# Fitting an antibody Fv to an Allokutzneria I36 protein

The surface covered by this antibody Fv consisted mostly of loops, where aspartates and glutamates lay among arginines, glycines and a few other side chains. It belonged to a peptidase inhibitor family I36 protein from Allokutzneria.

Target sequence: MGKVLAVGGVVAGALLATAPAQAAEATVPCSDGWICLYEHRDGRGASIAFHERSAGSDDLSKIPCPECQGGGTWDDRMSSYVNKTSRTWWAYDTAHGIGERHNLNPVDIVVNLGSRDEDQVSAIYPWG

Starting binder: VH: EVQLVESGGGLVQPGGSLRLSCAASGFTDDGKQVHWVRQSPGKGLEWVARIKVRRGRTRYADSVKGRFTISADTSKNTAYLQMNSLRAEDTAIYYCSRDDVSYGGALVYWGQGTLVTVSS VL: DIQMTQSPILLSASVGDRVTITCRASQDIEEELAWYQQRTNGSPRLLIYSASTLASGVPSRFSGSRSGTDFTLTISSLQPEDEADYYCQQLRSAVYTFGAGTKVEIK

This is the structural model for those sequences.
């Protein structure tokens, strides 16, 4: 279980713990002006963030995720997100912006992808 | 050059099983997808399933979900379609195909097809 | 699922004719549409991708266009080797749906 804390600046693959039932909260908070992607549902697992001015990534397999379960890259890992940018982001299930597209609208809470869409995202771009 | 060869088709009774193979030459690991597409008389082409070879992520047409399983073995440059609980409407020529990102993700490479007949 | 309504189902034309085949998507698919040709006893062959881009090795008499959710494949001067079935396919969303096909016959 890894965490990546995204802090100001440009994209990087930027970049940072029953109990009673609790509302889903991201384990690594998403800063205003960023979209944050999480490896697992409910904002859990490894995370990566893109700043509002970023161009995103046309191939998430080029971004390492050593903290992802089993290691590897961000390709086919995303299961939830928080989009605190002012822009909708487009997530594609195939690199280079082809295949099925999902709209990631601005939101202040963790949003889970549907079960068929988890672990399918290979590219992400801002829209607008 | 990419070449795809399907095998494993044949005659099977309703409720039976078959496994199709798609052997590829020139298989690359650049995130491309392998697809199965079938063609029955009078119905034309129907997309069946695809697998993203790098991590084995799959999608299926509703008509085959729960009955068909697509898989790949990159060490053998081969994809498979395991077909269970076969029905008469599964009778078709089954093609494997591969997309190419340089062609907008379209299905560029096609095998010759293998015939599956589901009949008593 | 996105339905692709393809017309006509059957088209008879003479060598040299301009032939037009259409597909309509049930929702916006942007430019994510491909056209395929399938000759008798052959496998499908990609003709057009991204709605209007000609695939490598395809004769320039083939062209594709888009107007909203309506897509057109045009053969500007039909040749004998163009006798085939033609299919559109949307690539916007799984399931990657095909149109029902158009058979083009030479009179």
């Amino acid at each position: 279980m890894g965490k990546v804390l995204a802090v100001g600046g440009v994209v990087a693959g930027a970049l940072l713990a029953t109990a009673p039932a609790q509302a889903a909260e991201a384990t690594v908070p998403c800063s205003d002006g960023w979209i944050c992607l999480y490896e697992h549902r409910d904002g859990r697992g490894a995370s990566i963030a893109f700043h509002e001015r970023s161009a995103g990534s046309d191939d998430l397999s080029k971004i390492p995720c050593p903290e992802c379960q089993g290691g590897g890259t961000w390709d086919d890992r995303m299961s939830s997100y928080v989009n605190k940018t002012s822009r909708t982001w487009w997530a594609y299930d195939t690199a280079h912006g082809i295949g099925e597209r999902h709209n990631l609208n601005p939101v202040d809470i963790v949003v889970n992808l549907g079960s068929r869409d988890e672990d399918q995202v290979s590219a992400i771009y801002p829209w607008g | 050059e990419v070449q795809l060869v399907e095998s494993g088709g044949g005659l099977v009774q309703p409720g039976g099983s078959l496994r199709l193979s798609c052997a590829a030459s020139g298989f690359t690991d650049d995130g491309k997808q392998v697809h199965w597409v079938r063609q029955s008389p009078g119905k034309g082409l129907e997309w069946v399933a695809r697998i993203k070879v790098r991590r084995g992520r799959t999608r299926y047409a509703d008509s085959v979900k729960g009955r068909f399983t697509i898989s790949a073995d990159t060490s053998k440059n081969t994809a498979y379609l395991q077909m269970n609980s076969l029905r008469a409407e599964d009778t078709a020529i089954y093609y494997c195909s591969r997309d190419d990102v340089s062609y907008g993700g379209a299905l560029v490479y096609w095998g010759q097809g293998t015939l599956v007949t589901v009949s008593s | 699922d996105i339905q692709m309504t393809q017309s006509p189902i059957l088209l008879s034309a003479s060598v040299g004719d301009r032939v037009t085949i259409t597909c309509r998507a049930s929702q916006d698919i942007e430019e994510e549409l491909a056209w395929y040709q399938q000759r008798t006893n052959g496998s499908p062959r990609l003709l057009i991708y991204s709605a209007s881009t000609l695939a490598s090795g395809v004769p320039s008499r083939f062209s594709g266009s888009r107007s909203g959710t309506d897509f057109t494949l045009t053969i500007s001067s039909l040749q004998p080797e163009d006798e085939a079935d033609y299919y559109c396919q949307q690539l916007r969303s799984a399931v990657y749906t095909f149109g029902a096909g158009t058979k083009v016959e030479i009179k």

All structures and binding effects described here were computed rather than measured. Residues are numbered sequentially along each chain, not by an antibody scheme. Each candidate was built from, and compared with, the best design so far, called the incumbent.

## Light-chain A94→S + Y96→R

The light-chain A94→S + Y96→R form of the binder was predicted to grip the target more tightly. Both original CDR-L3 residues had only grazed the surface. The serine hydrogen-bonded to target E100 and R116, while the arginine brushed target T94. Elsewhere, heavy-chain R59 lost its salt bridge to target D93, and light-chain S93 its bond to target E100. The new hydroxyl plausibly helped, but neither substitution was tested alone. Both were carried forward.

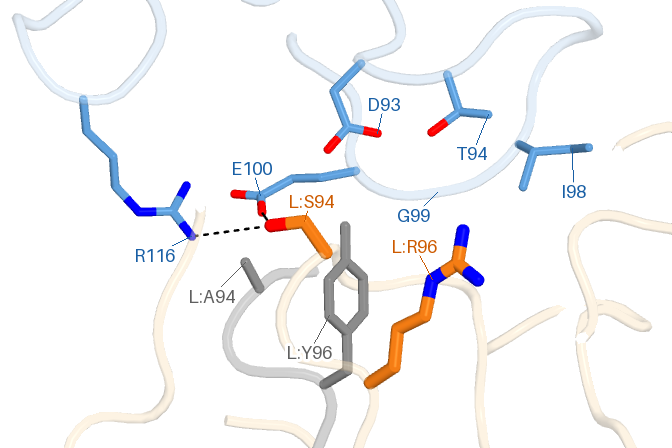
Light-chain A94→S + Y96→R near target T94, E100 and R116, with old side chains gray, new ones orange and target residues blue. Each close-up shows one of several predicted models, with close polar atoms joined by dashes; the description keeps to bonds found in a majority of the models.

## Heavy-chain R54→Y

Under heavy-chain R54→Y, predicted binding was severely impaired. This CDR-H2 arginine had formed a salt bridge with target D75, which a neutral ring could not reproduce. The candidate could not be placed reliably on the target, so that explanation remained an inference. The incumbent stood.

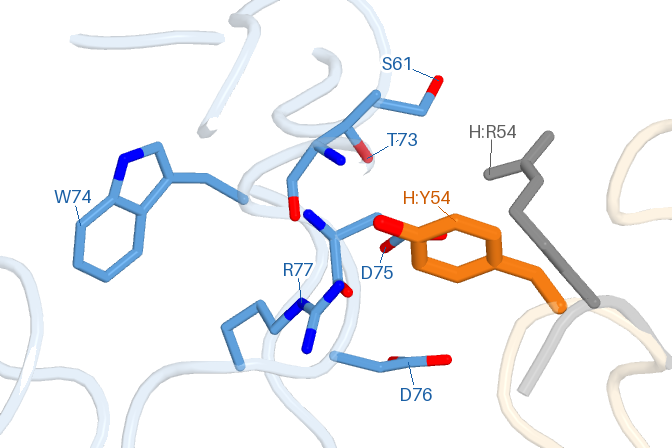
Heavy-chain R54→Y, laid onto the earlier design's pose, near target T73, D75 and R77.

## Light-chain E32→Q

Bearing light-chain E32→Q, the binder was predicted to bind more strongly. The CDR-L1 glutamate had hydrogen-bonded to the backbone of target G99. Glutamine bonded to the backbones of both G97 and G99 and rested against I98, probably because an amide can donate hydrogen bonds and carries no charge toward an acidic surface. Light-chain L91 also gained a backbone bond to target G99, and heavy-chain K32 reached target D59 and S61. This candidate became the incumbent.

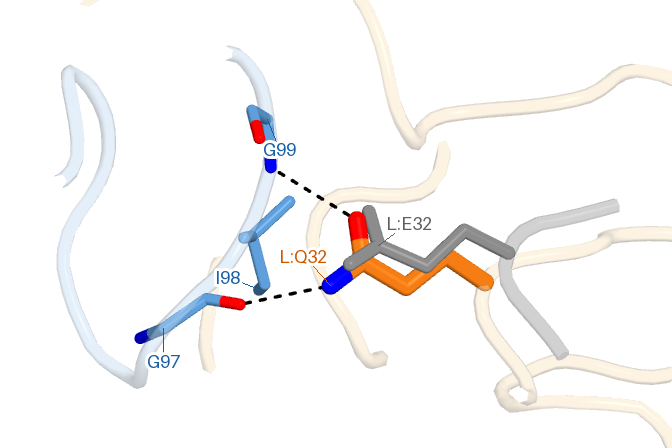
Light-chain E32→Q beside target G97, I98 and G99.

## Heavy-chain R57→I + V101→P

Introduced together, heavy-chain R57→I + V101→P gave a computed affinity that was badly compromised. In CDR-H2, arginine had bonded to the backbones of target S115, R116 and E118, whereas isoleucine merely leaned on Q120. In CDR-H3, proline still touched target H96 but, lacking an amide hydrogen, lost valine's backbone bond to it. Either loss could have mattered, and the pair was discarded.

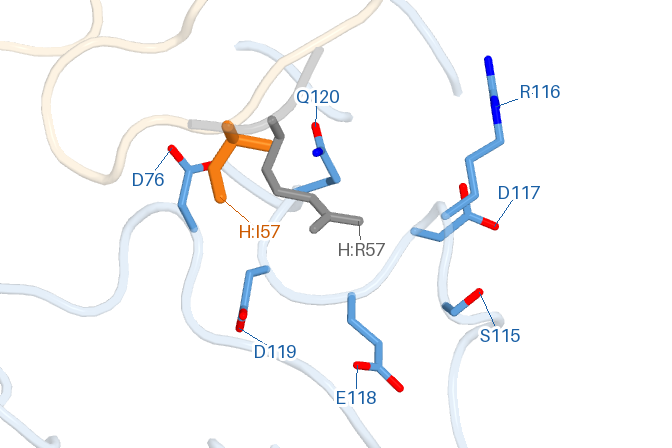
Heavy-chain R57→I beside target S115 through Q120.

## Heavy-chain R59→K

With heavy-chain R59→K applied, contact with the target was expected to weaken. The CDR-H2 arginine had bridged two target acids, E100 and D117. Lysine kept D117 and a bond to the target R116 backbone but lost E100. Charge alone seemed insufficient, perhaps because a single amino group spans less than a branched guanidinium. Arginine stayed.

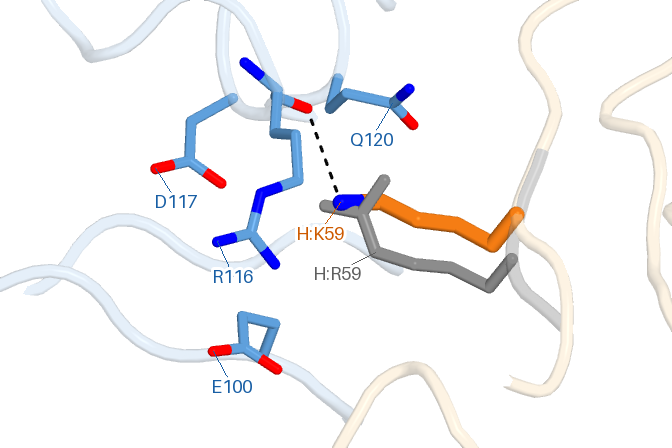
Heavy-chain R59→K among target E100, R116, D117 and Q120.

## Heavy-chain R54→E

Heavy-chain R54→E made the binder bind worse in the prediction. A salt bridge with target D75 gave way to two neighboring negative charges, a likely source of repulsion, and heavy-chain R50 lost its hydrogen bond to target Q120. The substitution was dropped.

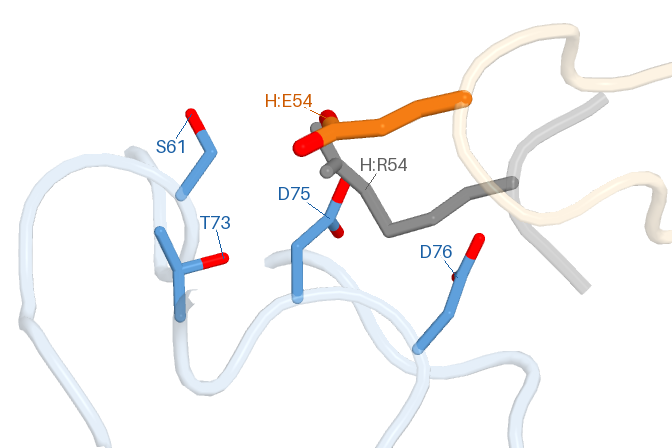
Heavy-chain R54→E near target T73, D75 and D76.

## Heavy-chain R55→Y + R59→W

The heavy-chain R55→Y + R59→W form was predicted to grip far less tightly. Both CDR-H2 rings found partners: tyrosine hydrogen-bonded to target R77, and tryptophan lay against Q120. However, the arginines' salt bridges to target D119, E100 and D117 disappeared. The new contacts apparently could not repay that combined loss, and the incumbent remained.

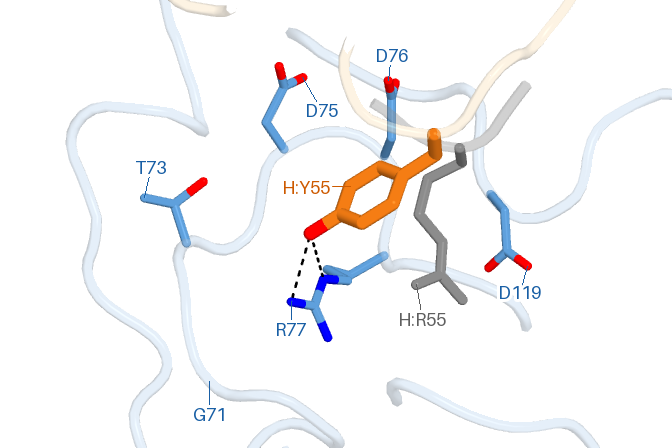
Heavy-chain R55→Y near target D76, R77 and D119.

## Heavy-chain R59→E + light-chain L91→P

Under heavy-chain R59→E + light-chain L91→P, modelled binding was greatly impaired. The first substitution reversed a charge that had faced target E100 and D117. The second put a rigid proline where the CDR-L3 backbone had bonded to target G99. Both were plausible causes, but no dependable complex emerged, and neither substitution was kept.

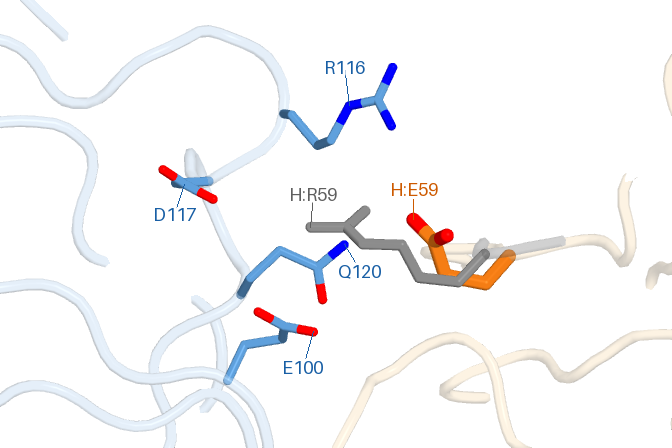
Heavy-chain R59→E with target E100, R116 and D117.

## Heavy-chain R54→K + R55→L

Bearing heavy-chain R54→K + R55→L, the binder was predicted to bind less strongly. Although still positive, lysine made no lasting contact in place of arginine's bridge to target D75. Leucine rested on target R77, removing a close pairing of positive charges but also the bridge to D119. The pair was set aside.

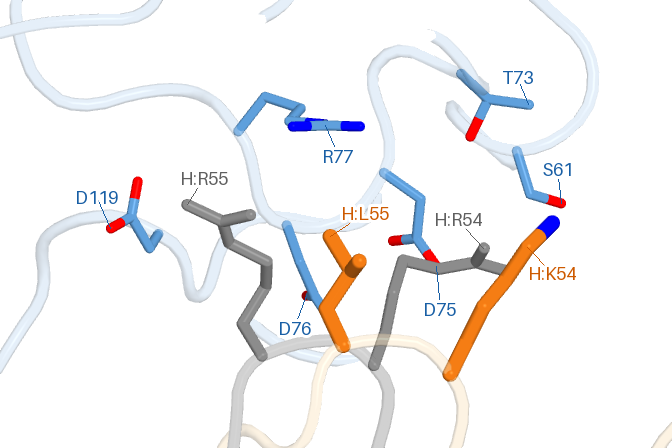
Heavy-chain R54→K + R55→L near target D75, R77 and D119.

## Heavy-chain R50→Y + light-chain R96→S

Introduced together, heavy-chain R50→Y + light-chain R96→S sharply compromised predicted affinity. The CDR-H2 arginine had paired with target D93 and hydrogen-bonded to Q120, while the CDR-L3 arginine had by then formed a bond to target T94. Those contacts were presumably disrupted, although the new arrangement was too uncertain to inspect. Both arginines stayed.

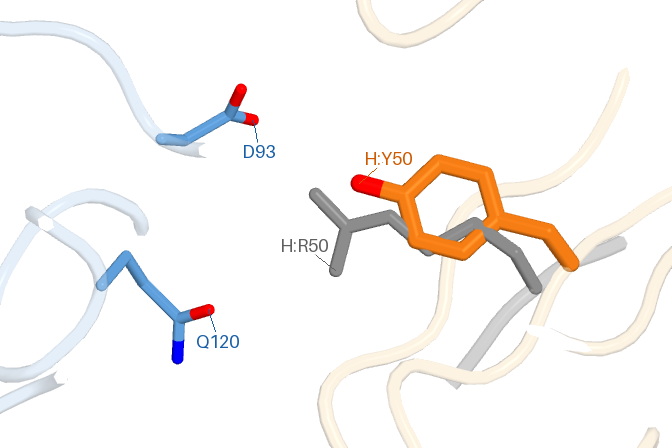
Heavy-chain R50→Y with target D93 and Q120.

## Heavy-chain Q33→E

With heavy-chain Q33→E applied, the hold on the target was expected to weaken. Either side chain at this CDR-H1 position hydrogen-bonded to target T94, so the contacts did not explain the result. Added negative charge near an acidic surface was one possible cause. Glutamine was retained.

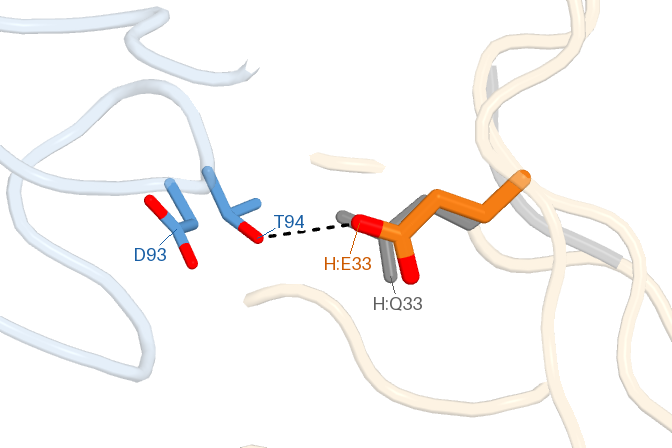
Heavy-chain Q33→E beside target D93 and T94.

## Heavy-chain R55→W

Heavy-chain R55→W made the modelled binder bind much worse. Tryptophan lay against target D76 and R77 but could not replace the salt bridge to D119. Links from heavy-chain K32 to target D59 and from light-chain R96 to target T94 also vanished. Arginine stayed, its acidic partner apparently outweighing its nearness to the target's positive R77.

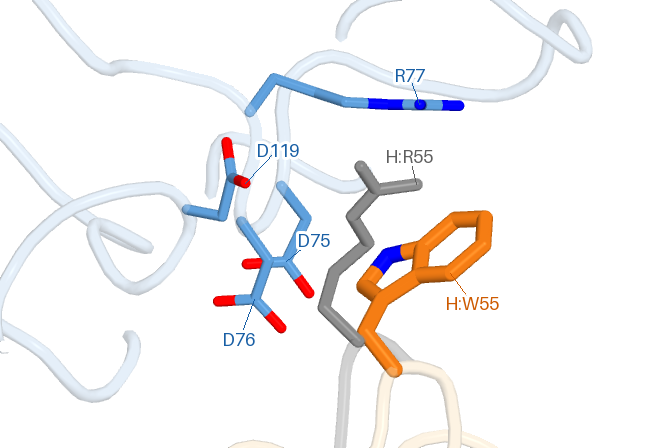
Heavy-chain R55→W near target D76, R77 and D119.

## Heavy-chain K52→M + light-chain R92→L

The heavy-chain K52→M + light-chain R92→L form was predicted to grip far less tightly. The CDR-H2 lysine had paired with target D76 and hydrogen-bonded to S122 and the backbones of D93 and Q120, work that nonpolar methionine was unlikely to take over. The CDR-L3 arginine had engaged target G99 through R101. No trustworthy pose resulted, the two effects could not be separated, and the candidate was rejected.

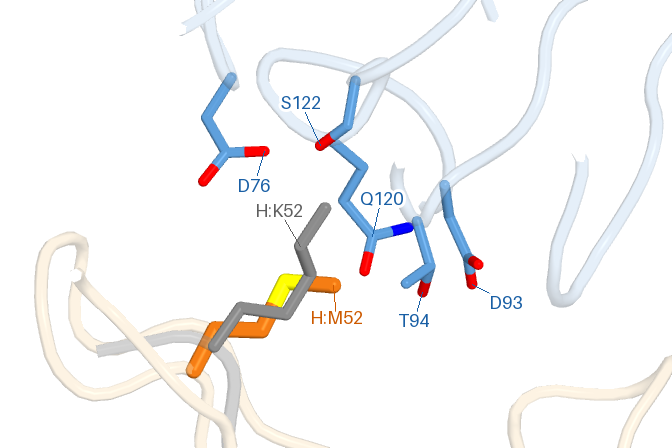
Heavy-chain K52→M with target D76, D93, Q120 and S122.

## Heavy-chain R54→Y + light-chain S94→K

Under heavy-chain R54→Y + light-chain S94→K, predicted binding was impaired. Tyrosine traded the bridge to target D75 for hydrogen bonds to R77 and the T73 backbone. Lysine formed a salt bridge with target E100 but approached positive R116. The setback was milder than with tyrosine alone, yet the lysine could not be credited, because the incumbent had since acquired light-chain E32→Q. Neither new substitution was kept.

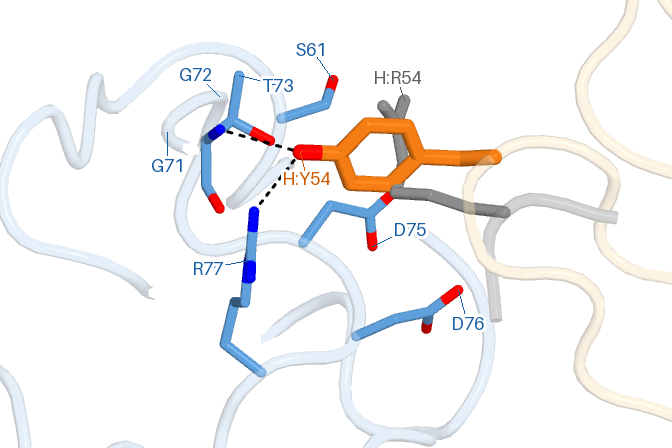
Heavy-chain R54→Y near target T73, D75 and R77.

## Heavy-chain D99→L + Y103→R

Bearing heavy-chain D99→L + Y103→R in CDR-H3, the binder was predicted to bind more strongly. Leucine settled against target T94, which aspartate had scarcely reached. Neither tyrosine nor arginine at heavy-chain 103 held a stable contact. Better packing, a more positive net charge, or both may have helped. The pair entered the incumbent together.

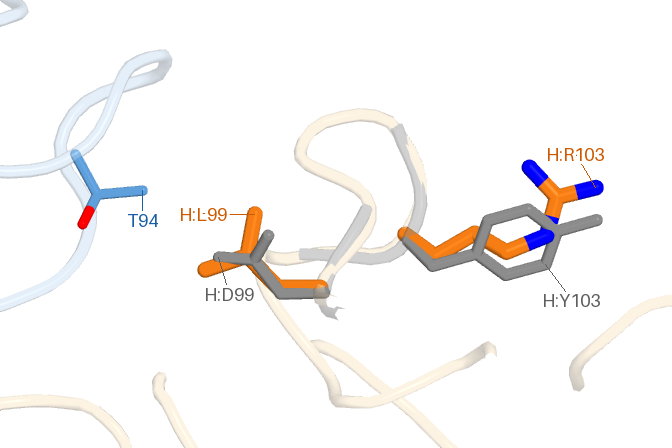
Heavy-chain D99→L + Y103→R with target T94.

## Heavy-chain K52→E + R59→D

Introduced together, heavy-chain K52→E + R59→D severely compromised computed affinity. Acids replaced the basic partners of target D76, E100 and D117. Repulsion was the natural inference, although no reliable structure was available to support it. The incumbent stood.

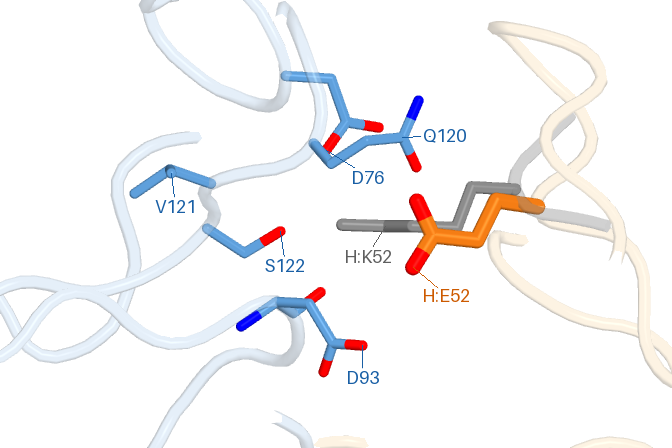
Heavy-chain K52→E with target D76, D93, Q120 and S122.

## Heavy-chain S102→D

With heavy-chain S102→D applied, binding was expected to persist roughly unchanged. Serine and aspartate alike only skimmed target H96 from CDR-H3, which may explain the tolerance, although heavy-chain L99 lost its packing against target T94. The incumbent kept its serine.

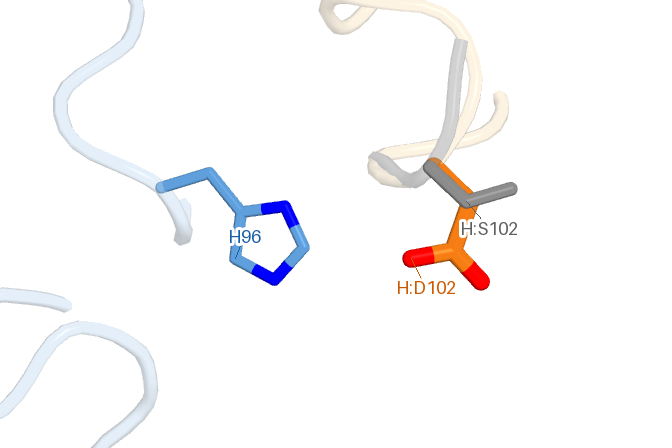
Heavy-chain S102→D beside target H96.

## The resulting design

The best design combined light-chain E32→Q + A94→S + Y96→R with heavy-chain D99→L + Y103→R. It was predicted to bind far better than the starting binder, and its interface was modelled with confidence.

Final binder: VH: EVQLVESGGGLVQPGGSLRLSCAASGFTDDGKQVHWVRQSPGKGLEWVARIKVRRGRTRYADSVKGRFTISADTSKNTAYLQMNSLRAEDTAIYYCSRLDVSRGGALVYWGQGTLVTVSS VL: DIQMTQSPILLSASVGDRVTITCRASQDIEEQLAWYQQRTNGSPRLLIYSASTLASGVPSRFSGSRSGTDFTLTISSLQPEDEADYYCQQLRSSVRTFGAGTKVEIK

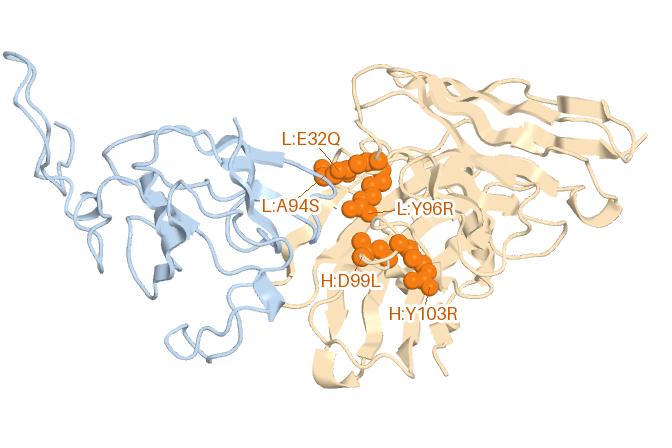
The whole final complex, with the target pale blue, the binder pale orange and side chains that differ from the start as orange spheres.

## What this target wants from a binder

The predictions favored a strongly basic CDR-H2 facing the target's acids. Heavy-chain R50 paired with target D93, heavy-chain K52 with D76, heavy-chain R55 with D119, and heavy-chain R59 with E100 and D117. Heavy-chain R57 bonded to the target backbone, while heavy-chain R54 met target D75 in earlier models and T73 in the final one. Single substitutions supported arginine at heavy-chain 54, 55 and 59, whereas the evidence at 50, 52 and 57 came only from pairs.

Around that core, the predictions favored neutral hydrogen-bonding groups: glutamine at light-chain 32 for the backbones of target G97 and G99, and at heavy-chain 33 for target T94. Paired substitutions gave more tentative support to light-chain S94 beside target E100, heavy-chain L99 against target T94, and intact backbone bonds at heavy-chain 101 and light-chain 91.

The predictions disfavored replacing the basic CDR-H2 residues with acidic, aromatic or aliphatic ones, even when new contacts formed. At heavy-chain 59, even lysine fell short, suggesting that this target calls for arginine's shape as well as its charge.